User: The target is the molybdopterin synthase sulfur carrier subunit.

Target sequence: MSGTVNVKILFFAKAREIFGKSVDYLEVETPITHKNLLEIIVNHYSLNQLRNQIILSINQDFLEPGDQILTLKPGDELAVIPPLSGG

Starting nanobody, numbered sequentially: QVQLQESGGGLVQAGGSLRLSCAASGSIDQFLFMGWYRQAPGKQRELVAAIIDNIYPAYANSVKGRFTISRDNAANTVYLQMNSLKPEDTAVYYCNVRVERPGGRYGSYWGQGTQVTVSS

Predicted structure:
Amino acid sequence: MSGTVNVKILFFAKAREIFGKSVDYLEVETPITHKNLLEIIVNHYSLNQLRNQIILSINQDFLEPGDQILTLKPGDELAVIPPLSGG
Amino acid sequence: QVQLQESGGGLVQAGGSLRLSCAASGSIDQFLFMGWYRQAPGKQRELVAAIIDNIYPAYANSVKGRFTISRDNAANTVYLQMNSLKPEDTAVYYCNVRVERPGGRYGSYWGQGTQVTVSS
């Protein structure tokens, strides 16, 4: 019952600056925990300096941090929302 | 410097509606985040809704479909339309904006808090 799906990823603010683009598409395993999804994104896009401050959303729903298990579907839209404070 | 003016809270019966507003003024080059948090007694402050980079709205699951965030670019004002209110929505609501200021400086600013009380 596992596999990969292609998800659309939107990058905002500092995450967009680091990546250099506002959008990308990535093959991501599913089901996947929120923690593992964050790790994949941070490592793939070199966002390590933001790791503990990123808010993720899927299809405009903010995700709860931790071990929440996510079932991703093809075409899901993931937003990478970096921290609001700190320079 | 940036100042926020919040308004729109109050007491309402379950099923009712309220519209919160938050007007920002001061030296602002652009808005990176305009949003609303809420804090109920004995609970941690939680993110309710936000517009990221003036283009991407997102919501907490508990309010999606009932609350709508919007902005008025000309007035530098963000609004939270809260429909189908439930007693569980009772909290102090805080506007938070993050901006880029002249000279490449960043700032995060909070409103004073607006009480919303939903009676059954």

Reply: All structures and outcomes here are computed, with each change judged from a predicted interface rather than measured.

User: What happens with D to Y at position 53 and Y to F at 59?

Reply: The variant scores below the starting design, with no reliable pose. In CDR2, D53 pairs with target R16, a salt bridge tyrosine cannot make. Binder Y59 hydrogen-bonds through its backbone, which phenylalanine could preserve, so the lost charge is the likelier cause.

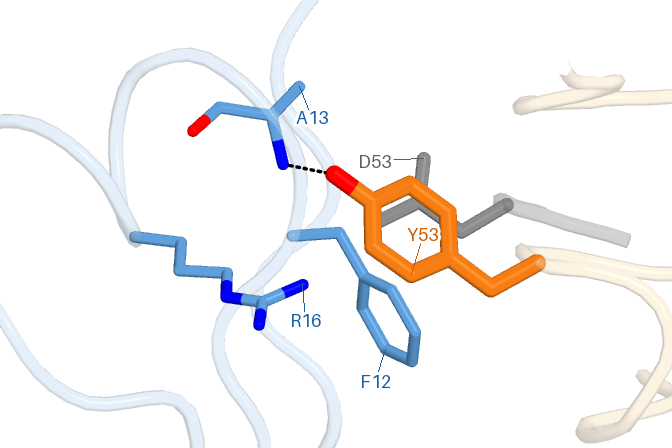
D to Y at position 53 beside target F12, A13 and R16, with the old side chain gray, the new orange and target residues blue. Throughout, dashed lines are the polar contacts of just the one model drawn; only those that persist from model to model count as bonds in the text.

User: And D to E at 53 with Y to E at 106?

Reply: This scores above the start and becomes the current lead. E53 keeps the contacts with target F12 and R16 and adds a hydrogen bond to the target's A13 backbone. In CDR3, position 106 loses a marginal touch with target E17. Either substitution could contribute.

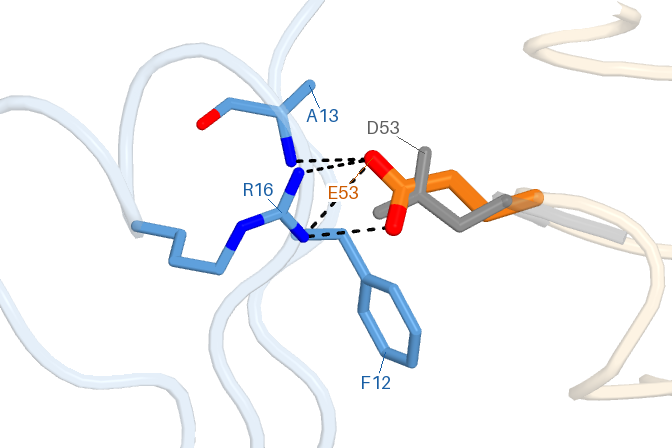
D to E at position 53, with target F12, A13 and R16.

User: What about E to Y at 53 and P to H at 57?

Reply: It scores far below the current lead. No dependable pose emerges, but tyrosine again removes the charge facing target R16. Binder P57 only grazes target Q60, though proline may help shape the loop.

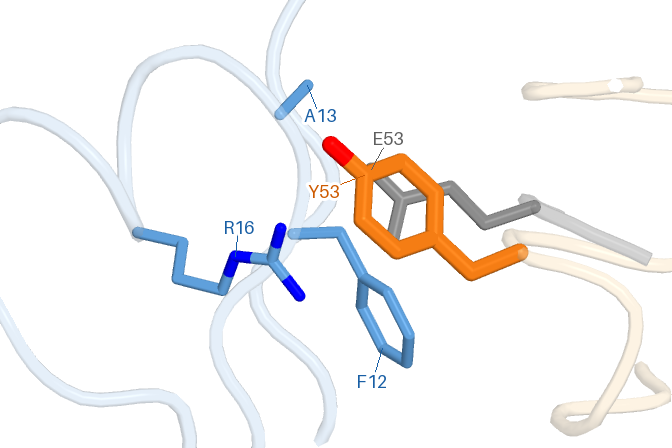
E to Y at position 53, with target F12, A13 and R16.

User: Take E to S at 53, P to Y at 57, A to Q at 58 and Y to I at 59.

Reply: Together they score far below the current lead, and the binder's placement is uncertain. Serine lacks the acidic charge, while glutamine may crowd the spot where binder A58 rests against target Q60 and F62.

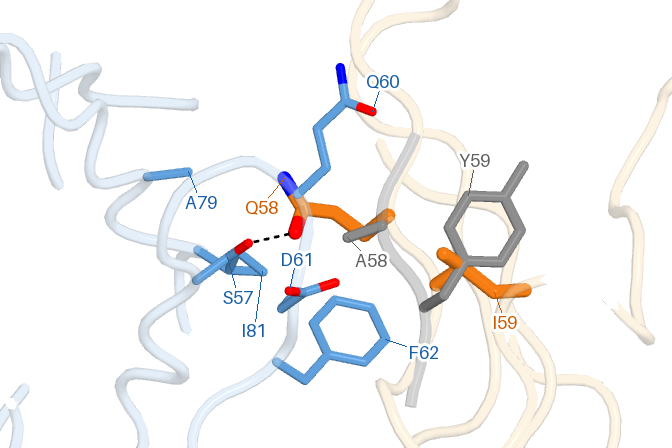
A to Q at 58 and Y to I at 59, with target Q60, D61 and F62.

User: How do I to V at 52 and E to D at 53 fare?

Reply: The pair scores below the current lead. V52 still lies against target F12 and I81, D53 keeps glutamate's partners, and binder Y56 gains target I81. The contacts don't explain the drop.

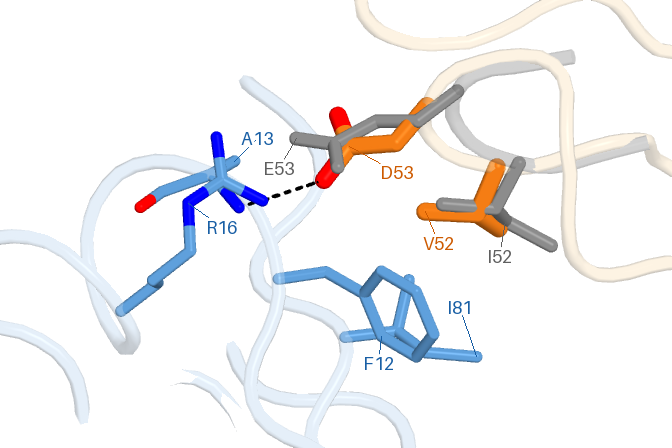
E to D at 53 and I to V at 52, with target F12, A13, R16 and I81.

User: And I to V at 52 with E to R at 100?

Reply: This scores level with the current lead, which stays. V52 holds the same hydrophobic contacts, and R100 in CDR3 adds a salt bridge to target E17 without a net gain. Valine seems tolerated, pointing toward the shorter acid as the previous step's problem.

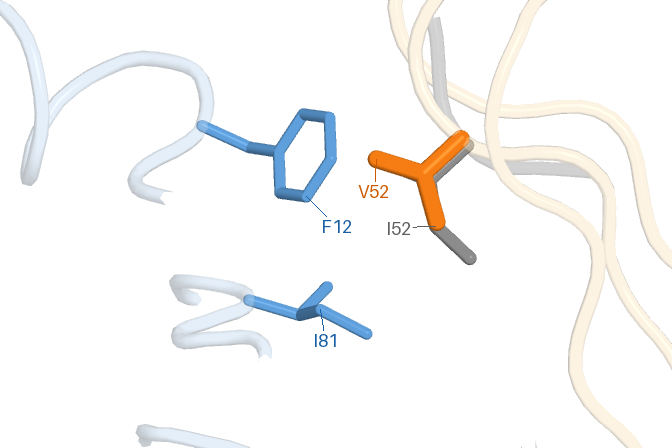
I to V at position 52, with target F12 and I81.

User: Consider E to G at 53, Y to S at 56, A to N at 58 and Y to F at 59.

Reply: That step scores far below the current lead and yields no trustworthy pose. Besides removing the acid, it discards binder Y56, which lies against target L10, F12, Q60 and A79 and hydrogen-bonds to target S57 and the Q60 backbone. Serine is probably too small to substitute.

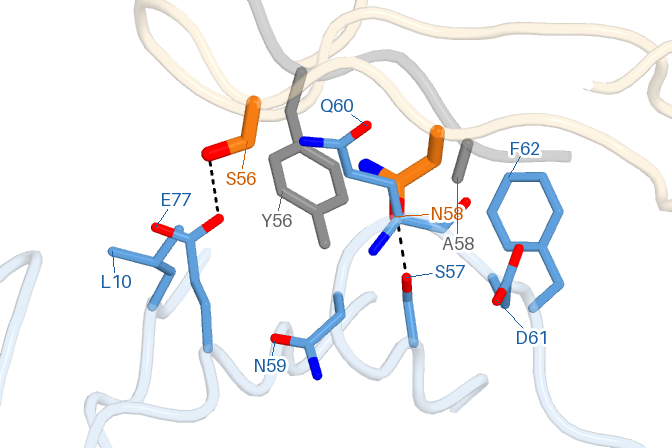
Y to S at 56 and A to N at 58, with target L10, S57, Q60 and F62.

User: What of Q to E at 30, I to V at 52 and R to D at 98?

Reply: The trio scores far above the current lead and replaces it. Where R98 only brushes target L84, D98 packs against it and hydrogen-bonds to its backbone. Binder F33 gains target I81 and P83, although binder E46 nears the like-charged target E64. V52 keeps its contacts and E30 has no stable ones, making D98 a plausible but unproven driver.

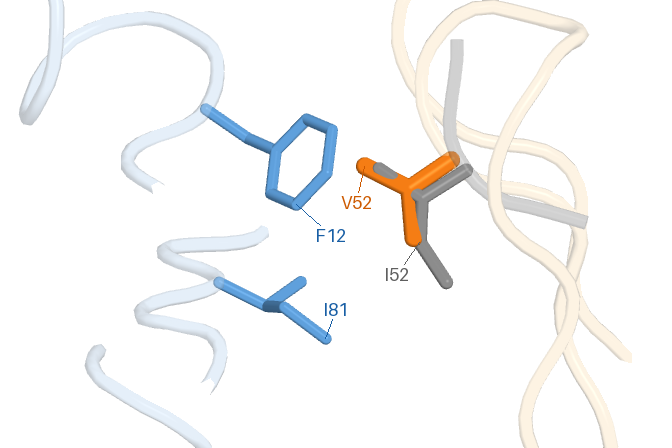
I to V at position 52, with target F12 and I81.

User: Next, A to L at 50, Y to D at 56, D to M at 98 and G to W at 107?

Reply: This scores far below the current lead, without a credible pose. Aspartate puts charge into Y56's largely hydrophobic site, and methionine lacks D98's polar side chain. The added bulk at 50 and 107 may crowd target F62 and L84.

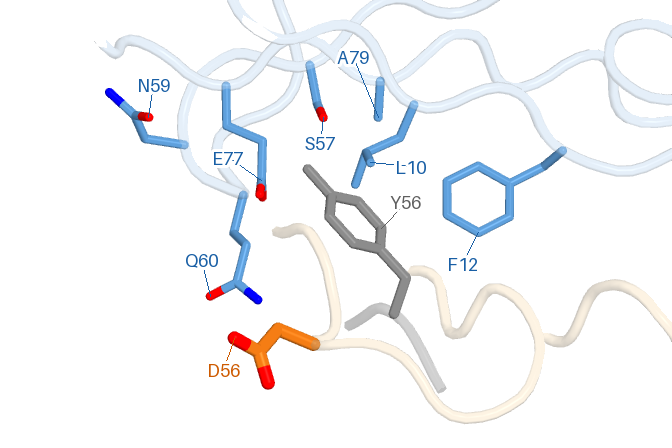
Y to D at position 56, overlaid on the earlier pose, with target L10, F12, S57 and A79.

User: And D to Q at 98 with E to R at 100?

Reply: They score below the current lead. Q98 retains both interactions with target L84, and R100 pairs with target E17, so contacts give no clear reason. R100 appeared harmless earlier, which casts suspicion on glutamine.

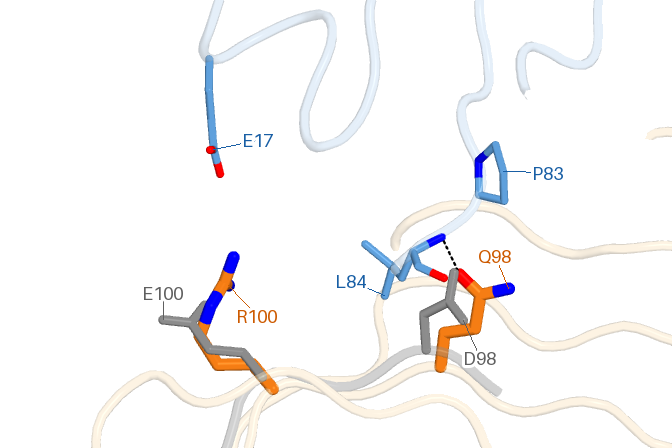
D to Q at 98 and E to R at 100, with target E17, P83 and L84.

User: How about M to E at 34, I to W at 55, E to R at 100 and P to Y at 102?

Reply: The combination scores above the current lead and is carried forward. W55 offers target F12 a broader surface than isoleucine, R100 bridges to target E17, and binder P57 settles against target Q60. Binder E46 no longer sits near target E64. E34 and Y102 make no lasting contact, and no substitution can be credited alone.

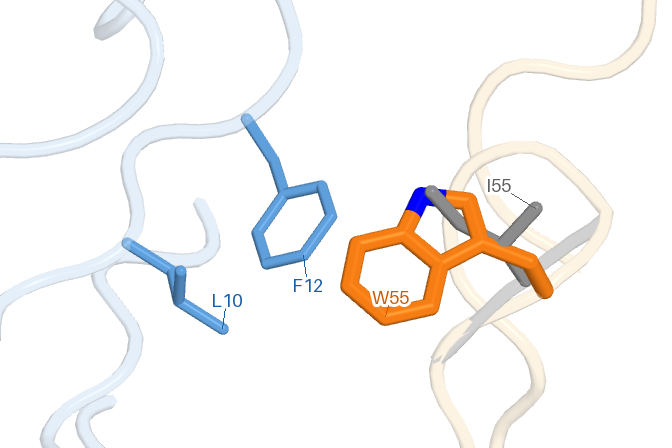
I to W at position 55, with target L10 and F12.

User: What follows from P to G at 57 and D to E at 98?

Reply: The result scores below the current lead. G57's backbone hydrogen-bonds to target Q60, and E98 reaches the backbone of target S85 as well as L84. However, binder F33 loses target I81 and P83, and binder Y37 loses target G87. The lost packing may outweigh the new bonds.

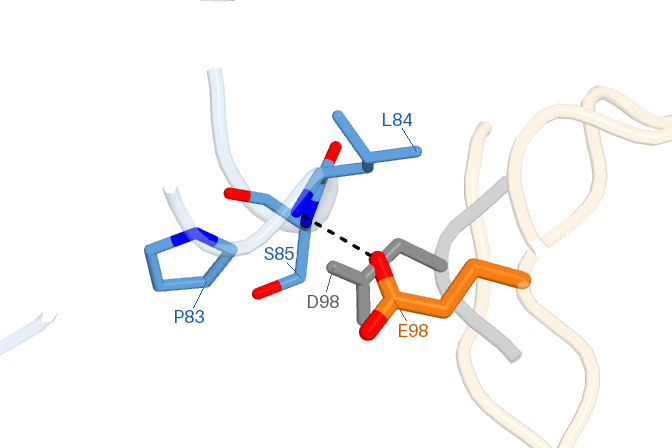
D to E at position 98, with target P83, L84 and S85.

User: And Y to K at 56 with R to L at 100?

Reply: It scores far below the current lead, and no pose is convincing. Lysine replaces the broad ring with a flexible, charged chain, while leucine cannot pair with target E17. Earlier leads managed without that pair, so losing Y56 probably matters more.

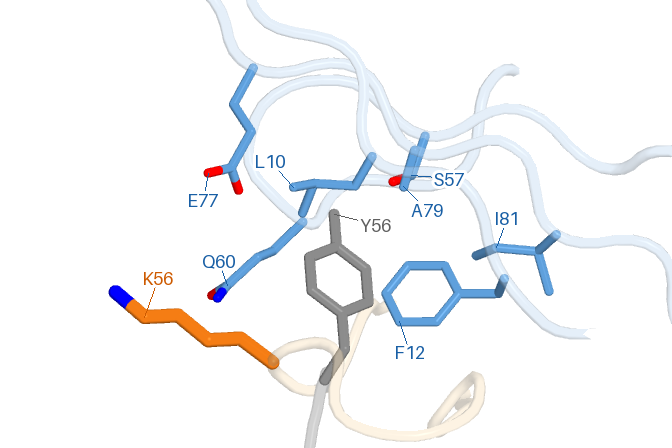
Y to K at position 56, overlaid on the earlier pose, with target L10, F12, S57 and I81.

User: Suppose W to M at 55, P to E at 57 and A to Q at 58.

Reply: This variant scores far below the current lead, with its placement unresolved. It removes a ring from target F12 and puts longer polar chains beside target Q60 and F62, where compact residues may fit better.

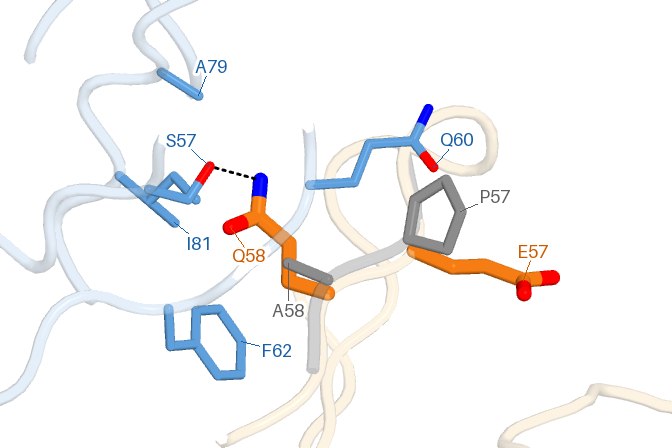
A to Q at 58 and P to E at 57, with target S57, Q60 and F62.

User: What about V to M at 52, E to V at 53 and P to I at 57?

Reply: These score far below the current lead. M52 keeps target F12 and I81, and I57's backbone bonds to target Q60. But V53 only skims target F12, losing the links to A13 and R16, a likely cost. Binder Y56 also loses target I81.

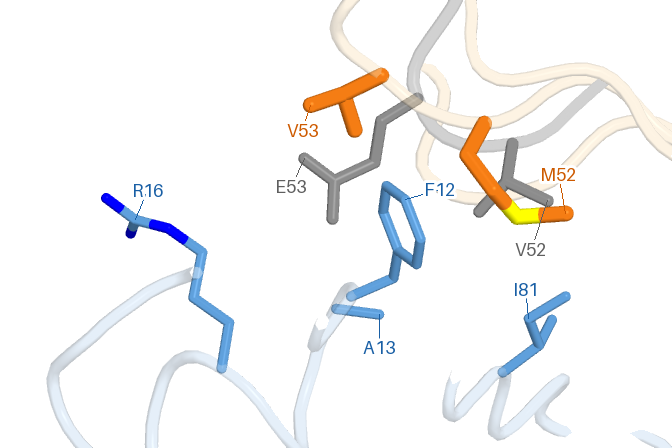
V to M at 52 and E to V at 53, with target F12, A13, R16 and I81.

User: And Y to S at 56, A to T at 58 and E to Q at 106?

Reply: The step scores far below the current lead, and the binder shifts. S56 and T58 hydrogen-bond to target Q60, while Q106 removes a like-charge pairing with target E17 and touches target R16. That apparently cannot offset losing tyrosine's hydrophobic contacts.

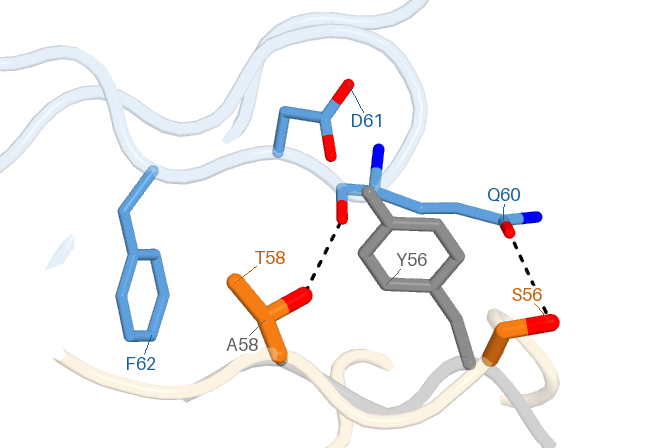
Y to S at 56 and A to T at 58, the old binder overlaid on the new pose, with target Q60, D61 and F62.

User: How does Y to L at 56 do with P to H at 57 and S to F at 108?

Reply: It scores far below the current lead. L56 keeps target F12 and I81 but loses tyrosine's other packing and hydrogen bonds, suggesting hydrophobicity alone is insufficient. H57 hardly reaches target Q60, F108 trades target L84 for S85 and G86, and binder F33 and Y37 lose contacts.

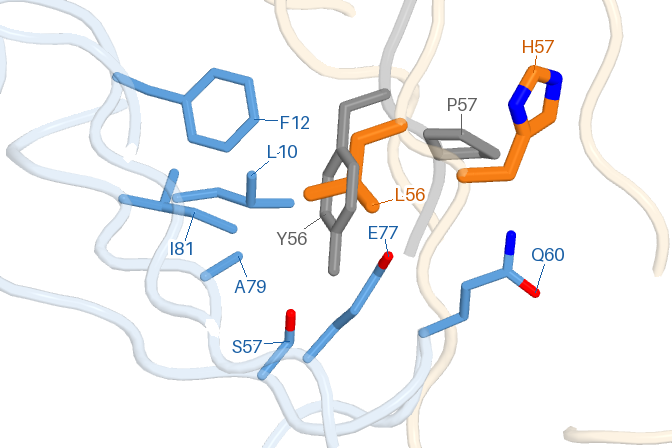
Y to L at 56 and P to H at 57, with target L10, F12, S57, Q60 and I81.

User: Which design comes out best, and what does this target want?

Reply: The lead that introduces W55 scores far above the start, with a confidently predicted interface.

Its sequence: QVQLQESGGGLVQAGGSLRLSCAASGSIDEFLFEGWYRQAPGKQRELVAAIVENWYPAYANSVKGRFTISRDNAANTVYLQMNSLKPEDTAVYYCNVDVRRYGGREGSYWGQGTQVTVSS

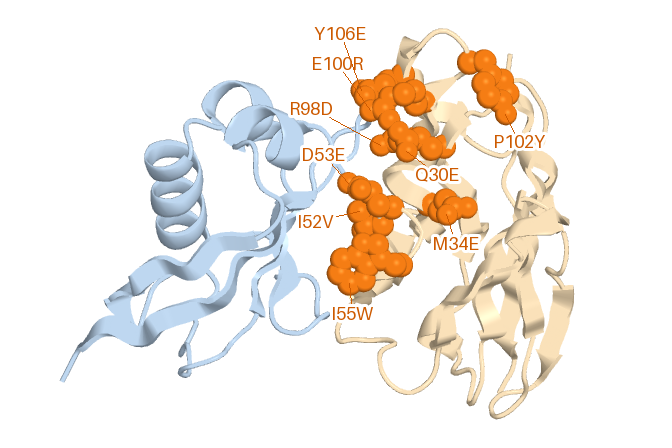
The final complex, with the target pale blue, the binder pale orange and side chains differing from the start as orange spheres.

The predictions favor a CDR2 that covers target F12 and I81, with an aliphatic residue at 52, tryptophan at 55 and, above all, tyrosine at 56 for both packing and hydrogen bonding. They favor glutamate at 53 facing target R16, and compact P57 and A58 beside target Q60. Binder Y59's backbone bonds to target Q60 and F62, and binder K64 pairs with target D61.

Near the target's tail, they favor aspartate at 98 against L84, with binder F33 on target I81 and P83. Arginine at 100 complements target E17, though its own benefit is unproven.

Avoid removing the acid at 53, replacing Y56, enlarging 57 or 58, or trading packing for extra hydrogen bonds. These preferences are inferred, since every step combines substitutions.